Student: A tyrosine on a target loop sits among the aromatic side chains of an antibody Fv. The target is a phosphotransferase from Desulfovibrionaceae: MATLDEKIAELNRKYAAALGGRVAEIEAHLKAYESGGTANDLEKLYKAAHAVAGSARTFGLPEVTLKAKELELAARDYSDTKILHEKLSALKDCISS

The starting Fv is: VH: EVQLVQSGAEVKKPGSSVKVSCKASGGTSRRYFISWVRQAPGQGLEWMGVIYPFNGRTNYAQKFQGRVTITADESTSTAYMELSSLRSEDTAVYYCARLDVRFSGGGGGGYWGQGTLVTVSS VL: NFMLTQPHSVSESPGKTVTISCTRSSGDSKLKNAQWYQQRPGSAPTTVIYDDSKRPSGVPDRFSGSIDSSSNSASLTISGLKTEDEADYYCQSIYYSHLIMVFGGGTKLTVL

Predicted complex (target, then binder):
Amino acid sequence: MATLDEKIAELNRKYAAALGGRVAEIEAHLKAYESGGTANDLEKLYKAAHAVAGSARTFGLPEVTLKAKELELAARDYSDTKILHEKLSALKDCISS
Amino acid sequence: EVQLVQSGAEVKKPGSSVKVSCKASGGTSRRYFISWVRQAPGQGLEWMGVIYPFNGRTNYAQKFQGRVTITADESTSTAYMELSSLRSEDTAVYYCARLDVRFSGGGGGGYWGQGTLVTVSS
Amino acid sequence: NFMLTQPHSVSESPGKTVTISCTRSSGDSKLKNAQWYQQRPGSAPTTVIYDDSKRPSGVPDRFSGSIDSSSNSASLTISGLKTEDEADYYCQSIYYSHLIMVFGGGTKLTVL
Repeated sequence: MATLDEKIAELNRKYAAALGGRVAEIEAHLKAYESGGTANDLEKLYKAAHAVAGSARTFGLPEVTLKAKELELAARDYSDTKILHEKLSALKDCISS
Repeated sequence: EVQLVQSGAEVKKPGSSVKVSCKASGGTSRRYFISWVRQAPGQGLEWMGVIYPFNGRTNYAQKFQGRVTITADESTSTAYMELSSLRSEDTAVYYCARLDVRFSGGGGGGYWGQGTLVTVSS
Repeated sequence: NFMLTQPHSVSESPGKTVTISCTRSSGDSKLKNAQWYQQRPGSAPTTVIYDDSKRPSGVPDRFSGSIDSSSNSASLTISGLKTEDEADYYCQSIYYSHLIMVFGGGTKLTVL
């Protein structure tokens, strides 16, 4: 019979596996933003980063939370796409460790 | 309601510089672009460059790169455009235009200043 | 960067409908947004359409805007033409990721 600690660890592993998909979605929105140059694509990036920051906070992942929030704010502030790429790269490094 | 008021007309000699101001009043958004656009006599609108005052990000049209500098002072709600090495073909009406920006494809329409005539003559 | 091409002039009779086109130059990217400005002689431009199809307060609903992805163009349509609509009209688009703003060459509307 699984302990509470074992059940929590399983939920964290499932969330970590899903993060790769979430970051892939964010990266797709950034590429669409670069190619189309629309505010709607930037809004999608912003919302996806916000969602990752919120869920990472809930799962107790402070480094992922911080990097997702930095990307969220850079999108909100219409930062240069070079900066958006830097923040995304930092987030990707966080989840691959 | 946003209103943009520009500085007065100027007469300049070739080789000099001009700095035009654009003061905004009204509005509550901090997320807006200020674009500078000129119109030579009998001609269309020609984009010169833009500033995002919130973070100071700028971009200039290639034709004006190296001659134009666009700045903003958020404490006074004023943007500036400086054009150097003036020539007679720089004689034009210079406009500032503001676009409030929101994620859903933009803000509440563009607002235009009244225009500033800059005459470049010897 | 890209260019926006407008007809140099269009004309139509009072009460009729006119459509002014604004076509993005060739390339992989499609025209994704458009603004339209009206400029009467001796005056500053004013906005008649923003964010593709939205009207500022005070602009009559006989002004409408649209984007057609298949033709890579935007259109300003003015129905019920009035003599006061005689003006120059400029389209404009924004490439937000690079902060590039592109204006069309302008169209002179004559109401005969």

Tutor: That is target Y78, with each chain numbered sequentially rather than by an antibody scheme. All structures and outcomes here are computed predictions, plausible but untested by experiment. The best design so far serves as the template for each variant.

Student: Light-chain Y95 rests against target G36. Tell me whether Y95N affects binding.

Tutor: It seems to: predicted binding improves greatly, and this becomes the template. The asparagine only grazes target G36 and G37, while heavy-chain R57 gains contact with target S79. A smaller residue may fit this glycine turn better.

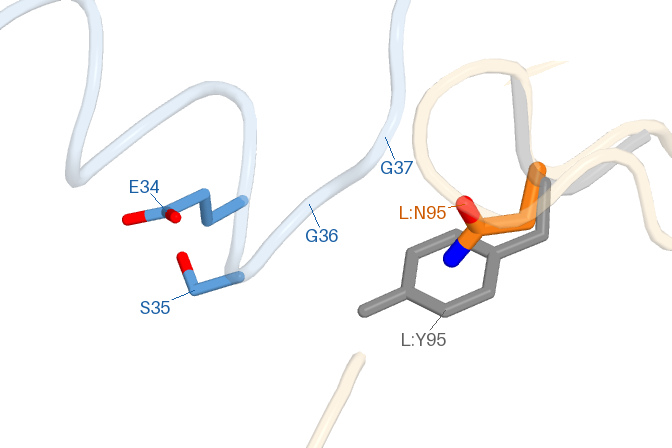
Light-chain Y95N near target G36 and G37, with the old side chain gray, the new one orange and target residues blue. Dashes in these pictures mark polar contacts in a single prediction; the text goes by what most predictions agree on, which may be fewer bonds.

Student: Heavy-chain N55 and R57 hydrogen-bond to the backbones of target D77 and Y78 respectively, and the arginine forms a salt bridge with target D80. Would N55F with R57Y tighten or loosen the grip?

Tutor: Loosen it sharply, by prediction. No reliable pose emerges. Losing those polar links could explain it, but neither mutation can be blamed alone.

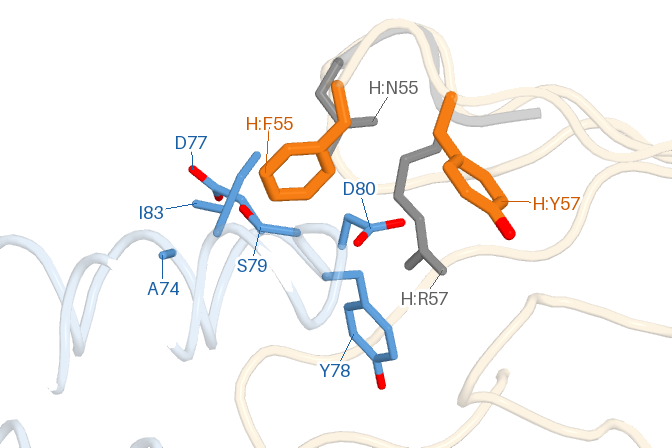
Heavy-chain N55F and R57Y laid onto the template's pose, near target D77, Y78 and D80.

Student: Heavy-chain R57 also lies against target S79. Is R57G alone bad news for binding?

Tutor: Yes, very bad news in the prediction, and the binder's placement becomes uncertain. Glycine has neither the reach nor the charge to pair with target D80, suggesting that the arginine is an anchor.

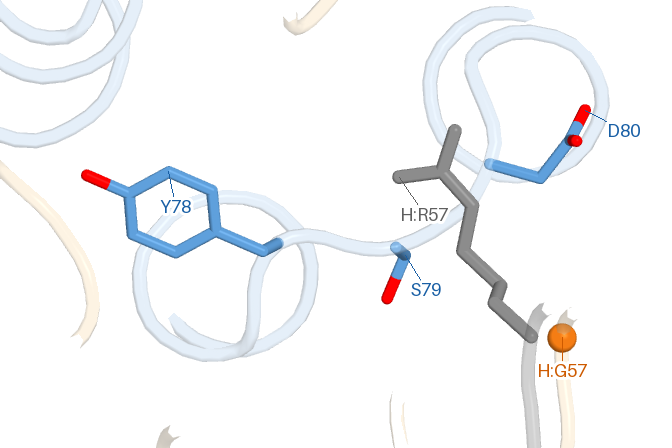
Heavy-chain R57G laid onto the template's pose, near target Y78, S79 and D80.

Student: Heavy-chain F54 touches target D77, near where heavy-chain R57 meets target D80. Does F54Y with R57N affect binding?

Tutor: It seems to: predicted binding weakens greatly, with no dependable pose. Asparagine is probably too short and neutral to replace arginine, though the tyrosine may contribute.

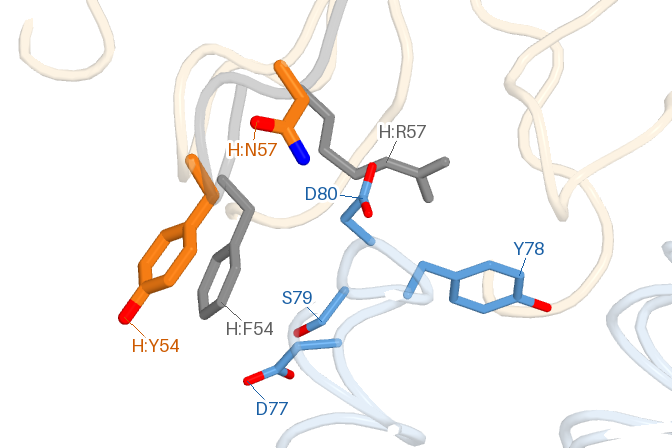
Heavy-chain F54Y and R57N laid onto the template's pose, near target D77 through D80.

Student: Heavy-chain R31 forms a salt bridge with target D77 but lies against the similarly charged target R76. Would R31Y tighten or loosen the grip?

Tutor: Loosen it, the model suggests. Tyrosine merely brushes target R76, and heavy-chain R57 loses contact with target S79. The salt bridge apparently outweighs any repulsion.

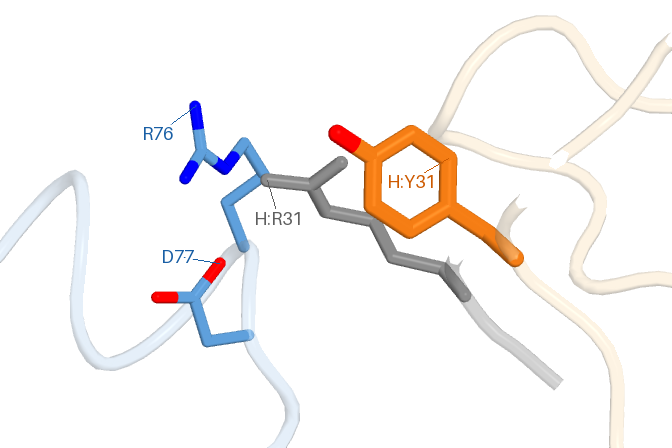
Heavy-chain R31Y beside target R76 and D77.

Student: Heavy-chain F103 nestles among target L42, E43, Y46, R76 and Y78, while light-chain I94 grazes target G37. Is F103I with I94H bad news?

Tutor: Yes, predicted binding is far weaker, and no trustworthy pose appears. Isoleucine may fill that pocket less well than a ring, but the two effects cannot be separated.

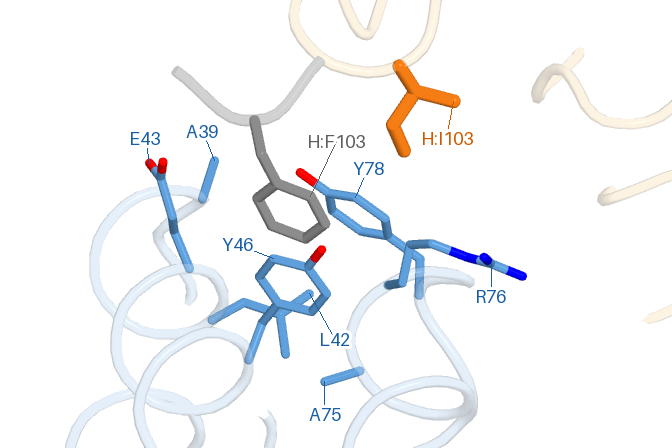
Heavy-chain F103I laid onto the template's pose, among target L42, Y46 and Y78.

Student: Tell me whether heavy-chain F103W, in that same pocket, affects binding.

Tutor: It doesn't appear to in the model, so the template stays. Tryptophan touches the same residues, suggesting room for a larger ring. Heavy-chain R102 gains a hydrogen bond to target N40, while heavy-chain R57 leaves target S79.

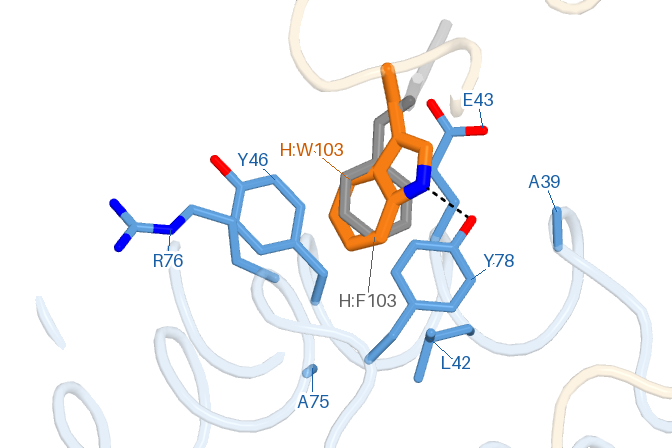
Heavy-chain F103W among target L42, E43, Y46, R76 and Y78.

Student: Light-chain Y96 touches target Y33, T38, A39 and Y78, and light-chain S97 hydrogen-bonds with target Y33. Would Y96F with S97A tighten or loosen the grip?

Tutor: Tighten it, by prediction, and both enter the template. Their backbone hydrogen bonds to target Y33 and G37 persist, while the target T38 contact and the serine's side-chain bond go. Shedding hydroxyls may make burial easier, though either mutation could be responsible.

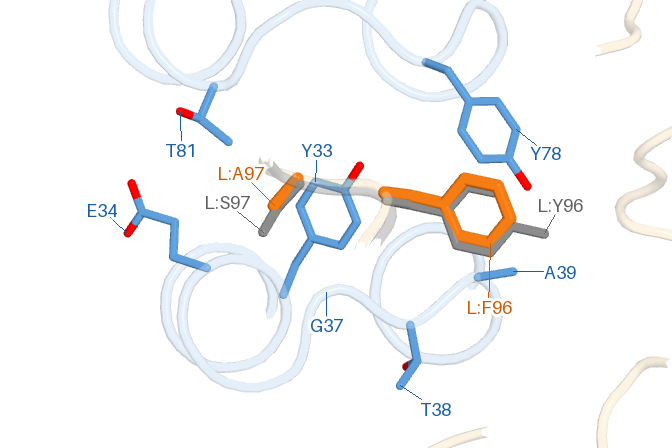
Light-chain Y96F and S97A near target Y33, G37, A39 and Y78.

Student: Light-chain N95 now sits against target G37. Is N95M bad news?

Tutor: Yes, expected binding weakens. Methionine finds no stable contact, and light-chain F96 and A97 lose backbone hydrogen bonds to target G37 and Y33 respectively. Asparagine may help seat the whole loop.

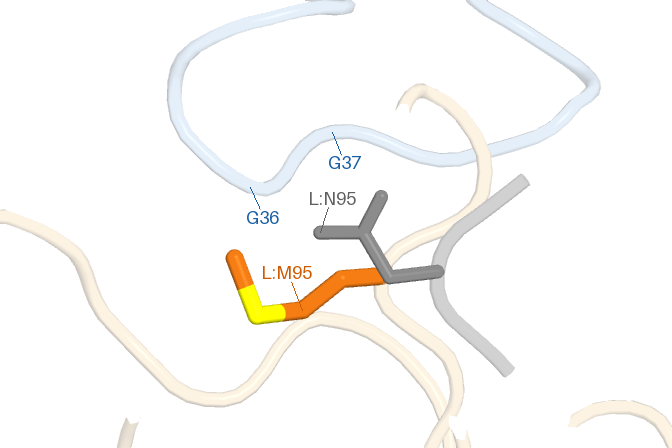
Light-chain N95M beside target G36 and G37.

Student: Light-chain F96 leans on target Y33, A39 and Y78. Tell me whether F96L affects binding.

Tutor: It seems to: predicted binding improves, and leucine joins the template. The ring's packing disappears, as does a bond from light-chain S29 to target S35. However, the backbone bonds hold, and light-chain N95 gains a hydrogen bond to target E34's backbone. Perhaps the loop settles better with less bulk.

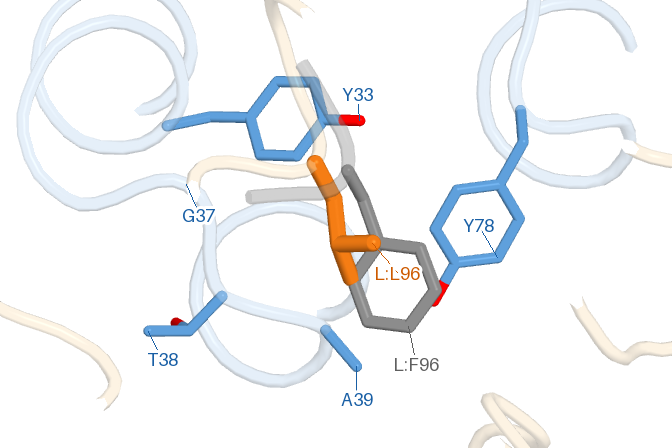
Light-chain F96L near target Y33, G37, A39 and Y78.

Student: Light-chain L96 holds target Y33 and G37 through its backbone. Would L96K tighten or loosen the grip?

Tutor: Loosen it greatly, in the model. Lysine keeps both bonds and reaches target Y78, but heavy-chain S104 loses its backbone bond to target E43. Partly burying a charge is a plausible cost.

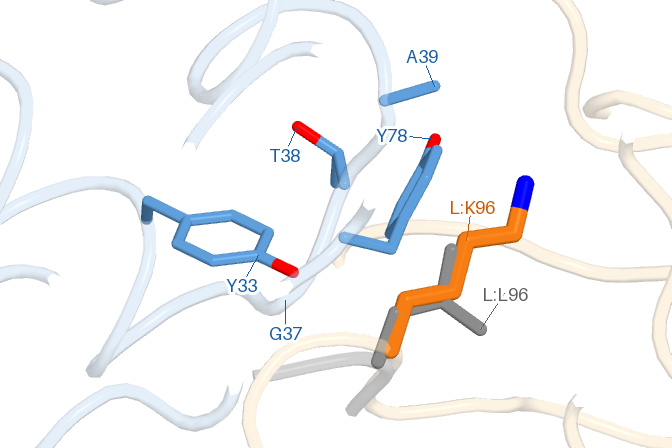
Light-chain L96K near target Y33, G37 and Y78.

Student: Light-chain A97 touches target Y33 and E34. Is A97S bad news?

Tutor: Yes, predicted binding falls steeply. Serine hydrogen-bonds to both residues' backbones, but light-chain H98 loses its bond to target E34. The new bonds may not repay the cost of stripping water from the hydroxyl.

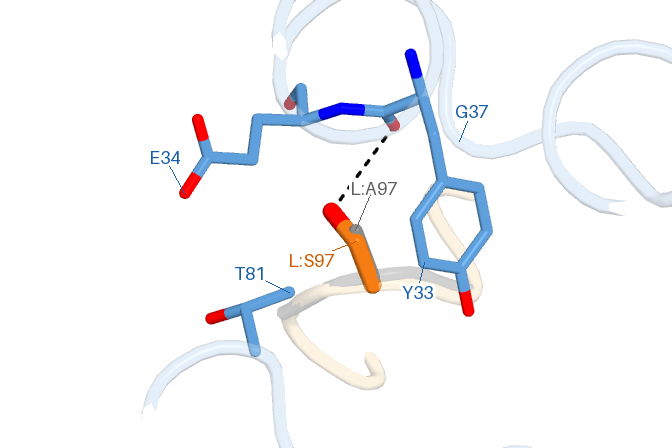
Light-chain A97S beside target Y33 and E34.

Student: Light-chain I94 only skims target G36 and G37. Does I94T affect binding?

Tutor: It doesn't appear to in the prediction, so the template keeps isoleucine. Threonine makes the same faint contacts, as befits a peripheral position.

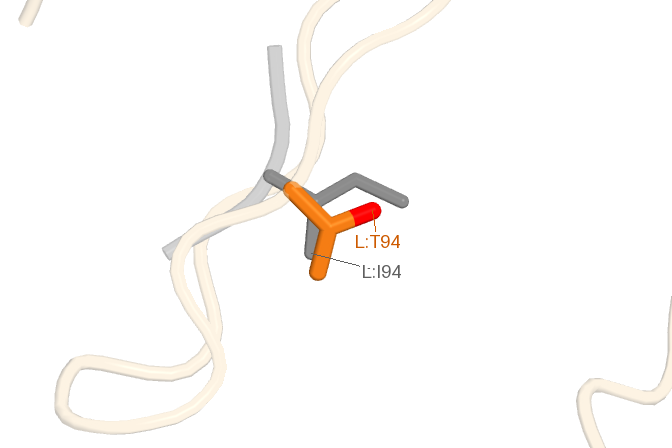
Light-chain I94T, with no target residue close enough to be drawn.

Student: Heavy-chain Y52 and F103 both press on target Y78, the latter from its pocket. Would Y52R with F103L tighten or loosen the grip?

Tutor: Loosen it markedly, by prediction. Leucine keeps the pocket contacts, arginine trades target Y78 for a bond to target D77's backbone, and heavy-chain R31 loses its salt bridge. Removing either ring could be the cause.

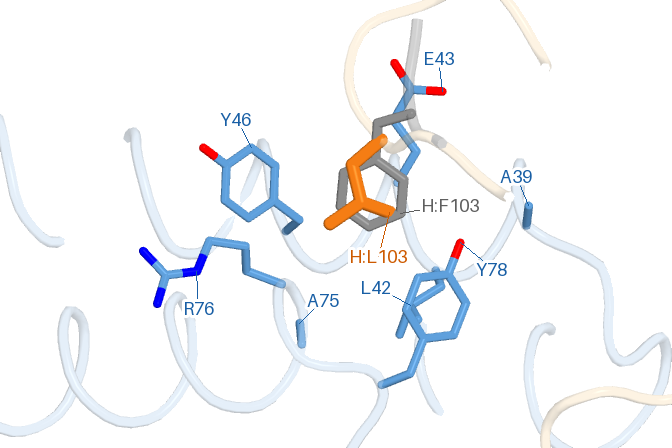
Heavy-chain F103L among target L42, Y46, R76 and Y78.

Student: Heavy-chain N55 bonds to target D77's backbone. Is N55Y bad news?

Tutor: No, neither good nor bad in the model, and the template stands. Tyrosine touches target D77 and hydrogen-bonds to target S79, while heavy-chain Y52 takes over the backbone bond. The exchange seems roughly even.

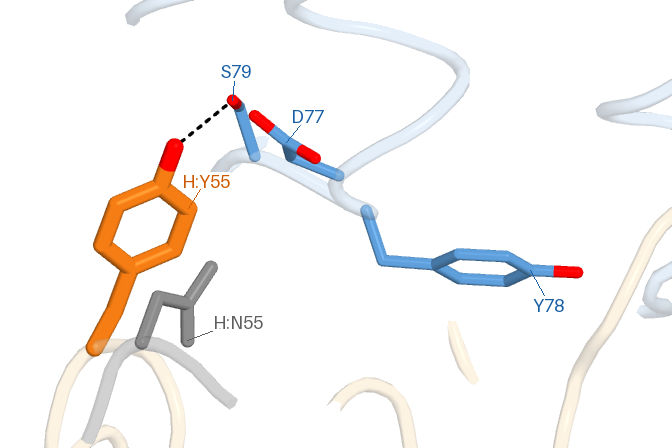
Heavy-chain N55Y beside target D77, Y78 and S79.

Student: Heavy-chain R31 and R57 pair with target D77 and D80 respectively. Tell me whether R31K with R57N affects binding.

Tutor: It seems to: computed binding weakens greatly. Lysine keeps its salt bridge, but asparagine scarcely reaches target D80, and hydrogen bonds to the backbones of target R76, D77 and Y78 vanish. Given heavy-chain R57G, losing that arginine probably matters, though lysine is untested alone.

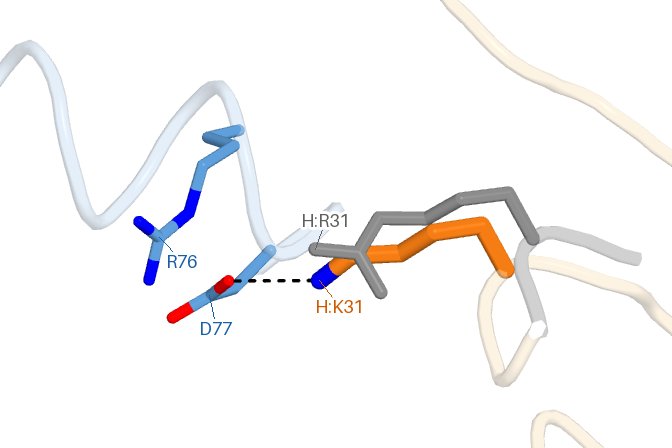
Heavy-chain R31K beside target R76 and D77.

Student: Light-chain N95 now bonds to the backbones of target E34 and S35 and touches target G37. Would N95Y tighten or loosen the grip?

Tutor: Loosen it greatly, the prediction says. Tyrosine lies against target E34, G36 and G37, but the bond to target S35 goes, as does light-chain H98's bond to target E34. A compact polar group apparently suits this turn better than extra packing.

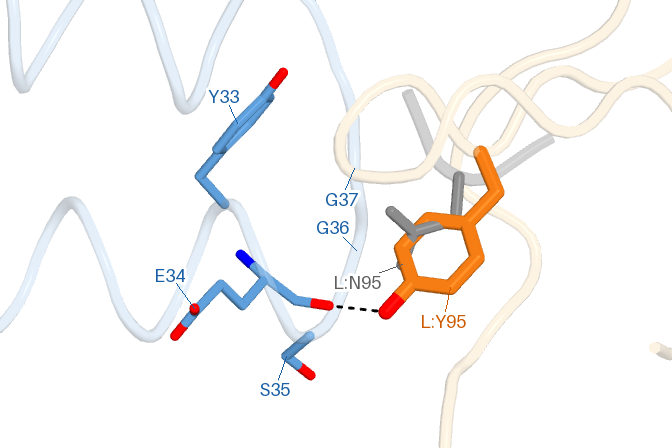
Light-chain N95Y beside target E34 through G37.

Student: Which design comes out best overall?

Tutor: The one carrying light-chain Y95N, Y96L and S97A, predicted to bind far better than the start: VH: EVQLVQSGAEVKKPGSSVKVSCKASGGTSRRYFISWVRQAPGQGLEWMGVIYPFNGRTNYAQKFQGRVTITADESTSTAYMELSSLRSEDTAVYYCARLDVRFSGGGGGGYWGQGTLVTVSS VL: NFMLTQPHSVSESPGKTVTISCTRSSGDSKLKNAQWYQQRPGSAPTTVIYDDSKRPSGVPDRFSGSIDSSSNSASLTISGLKTEDEADYYCQSINLAHLIMVFGGGTKLTVL

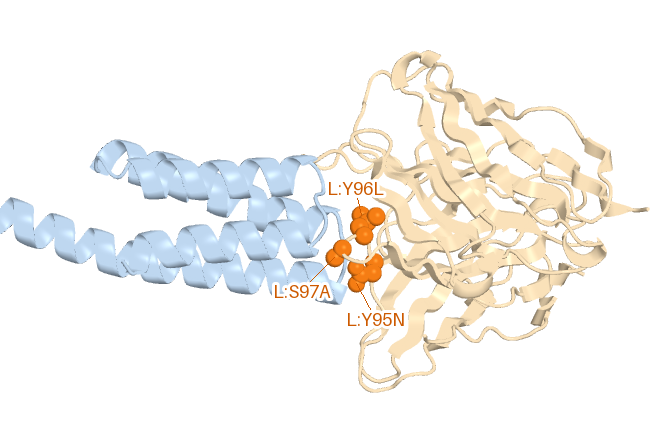
The final complex, target pale blue and binder pale orange, with side chains that differ from the start as orange spheres.

Student: What does this target want from a binder?

Tutor: The predictions favor positive partners for its aspartates: heavy-chain R57 at target D80, and heavy-chain R31 at target D77. They favor keeping rings around target Y78, including heavy-chain Y52 and either phenylalanine or tryptophan at heavy-chain 103, although the evidence against other residues there comes from paired mutations. Heavy-chain 55 accepts tyrosine, and light-chain 94 accepts threonine.

Along target Y33 to G37, they favor modest side chains on a loop that hydrogen-bonds to the target's backbone: asparagine at light-chain 95, leucine at 96 and alanine at 97. They argue against removing those heavy-chain charges and, in the light chain, against bulk at 95, lysine at 96 and a hydroxyl at 97, even where these add contacts.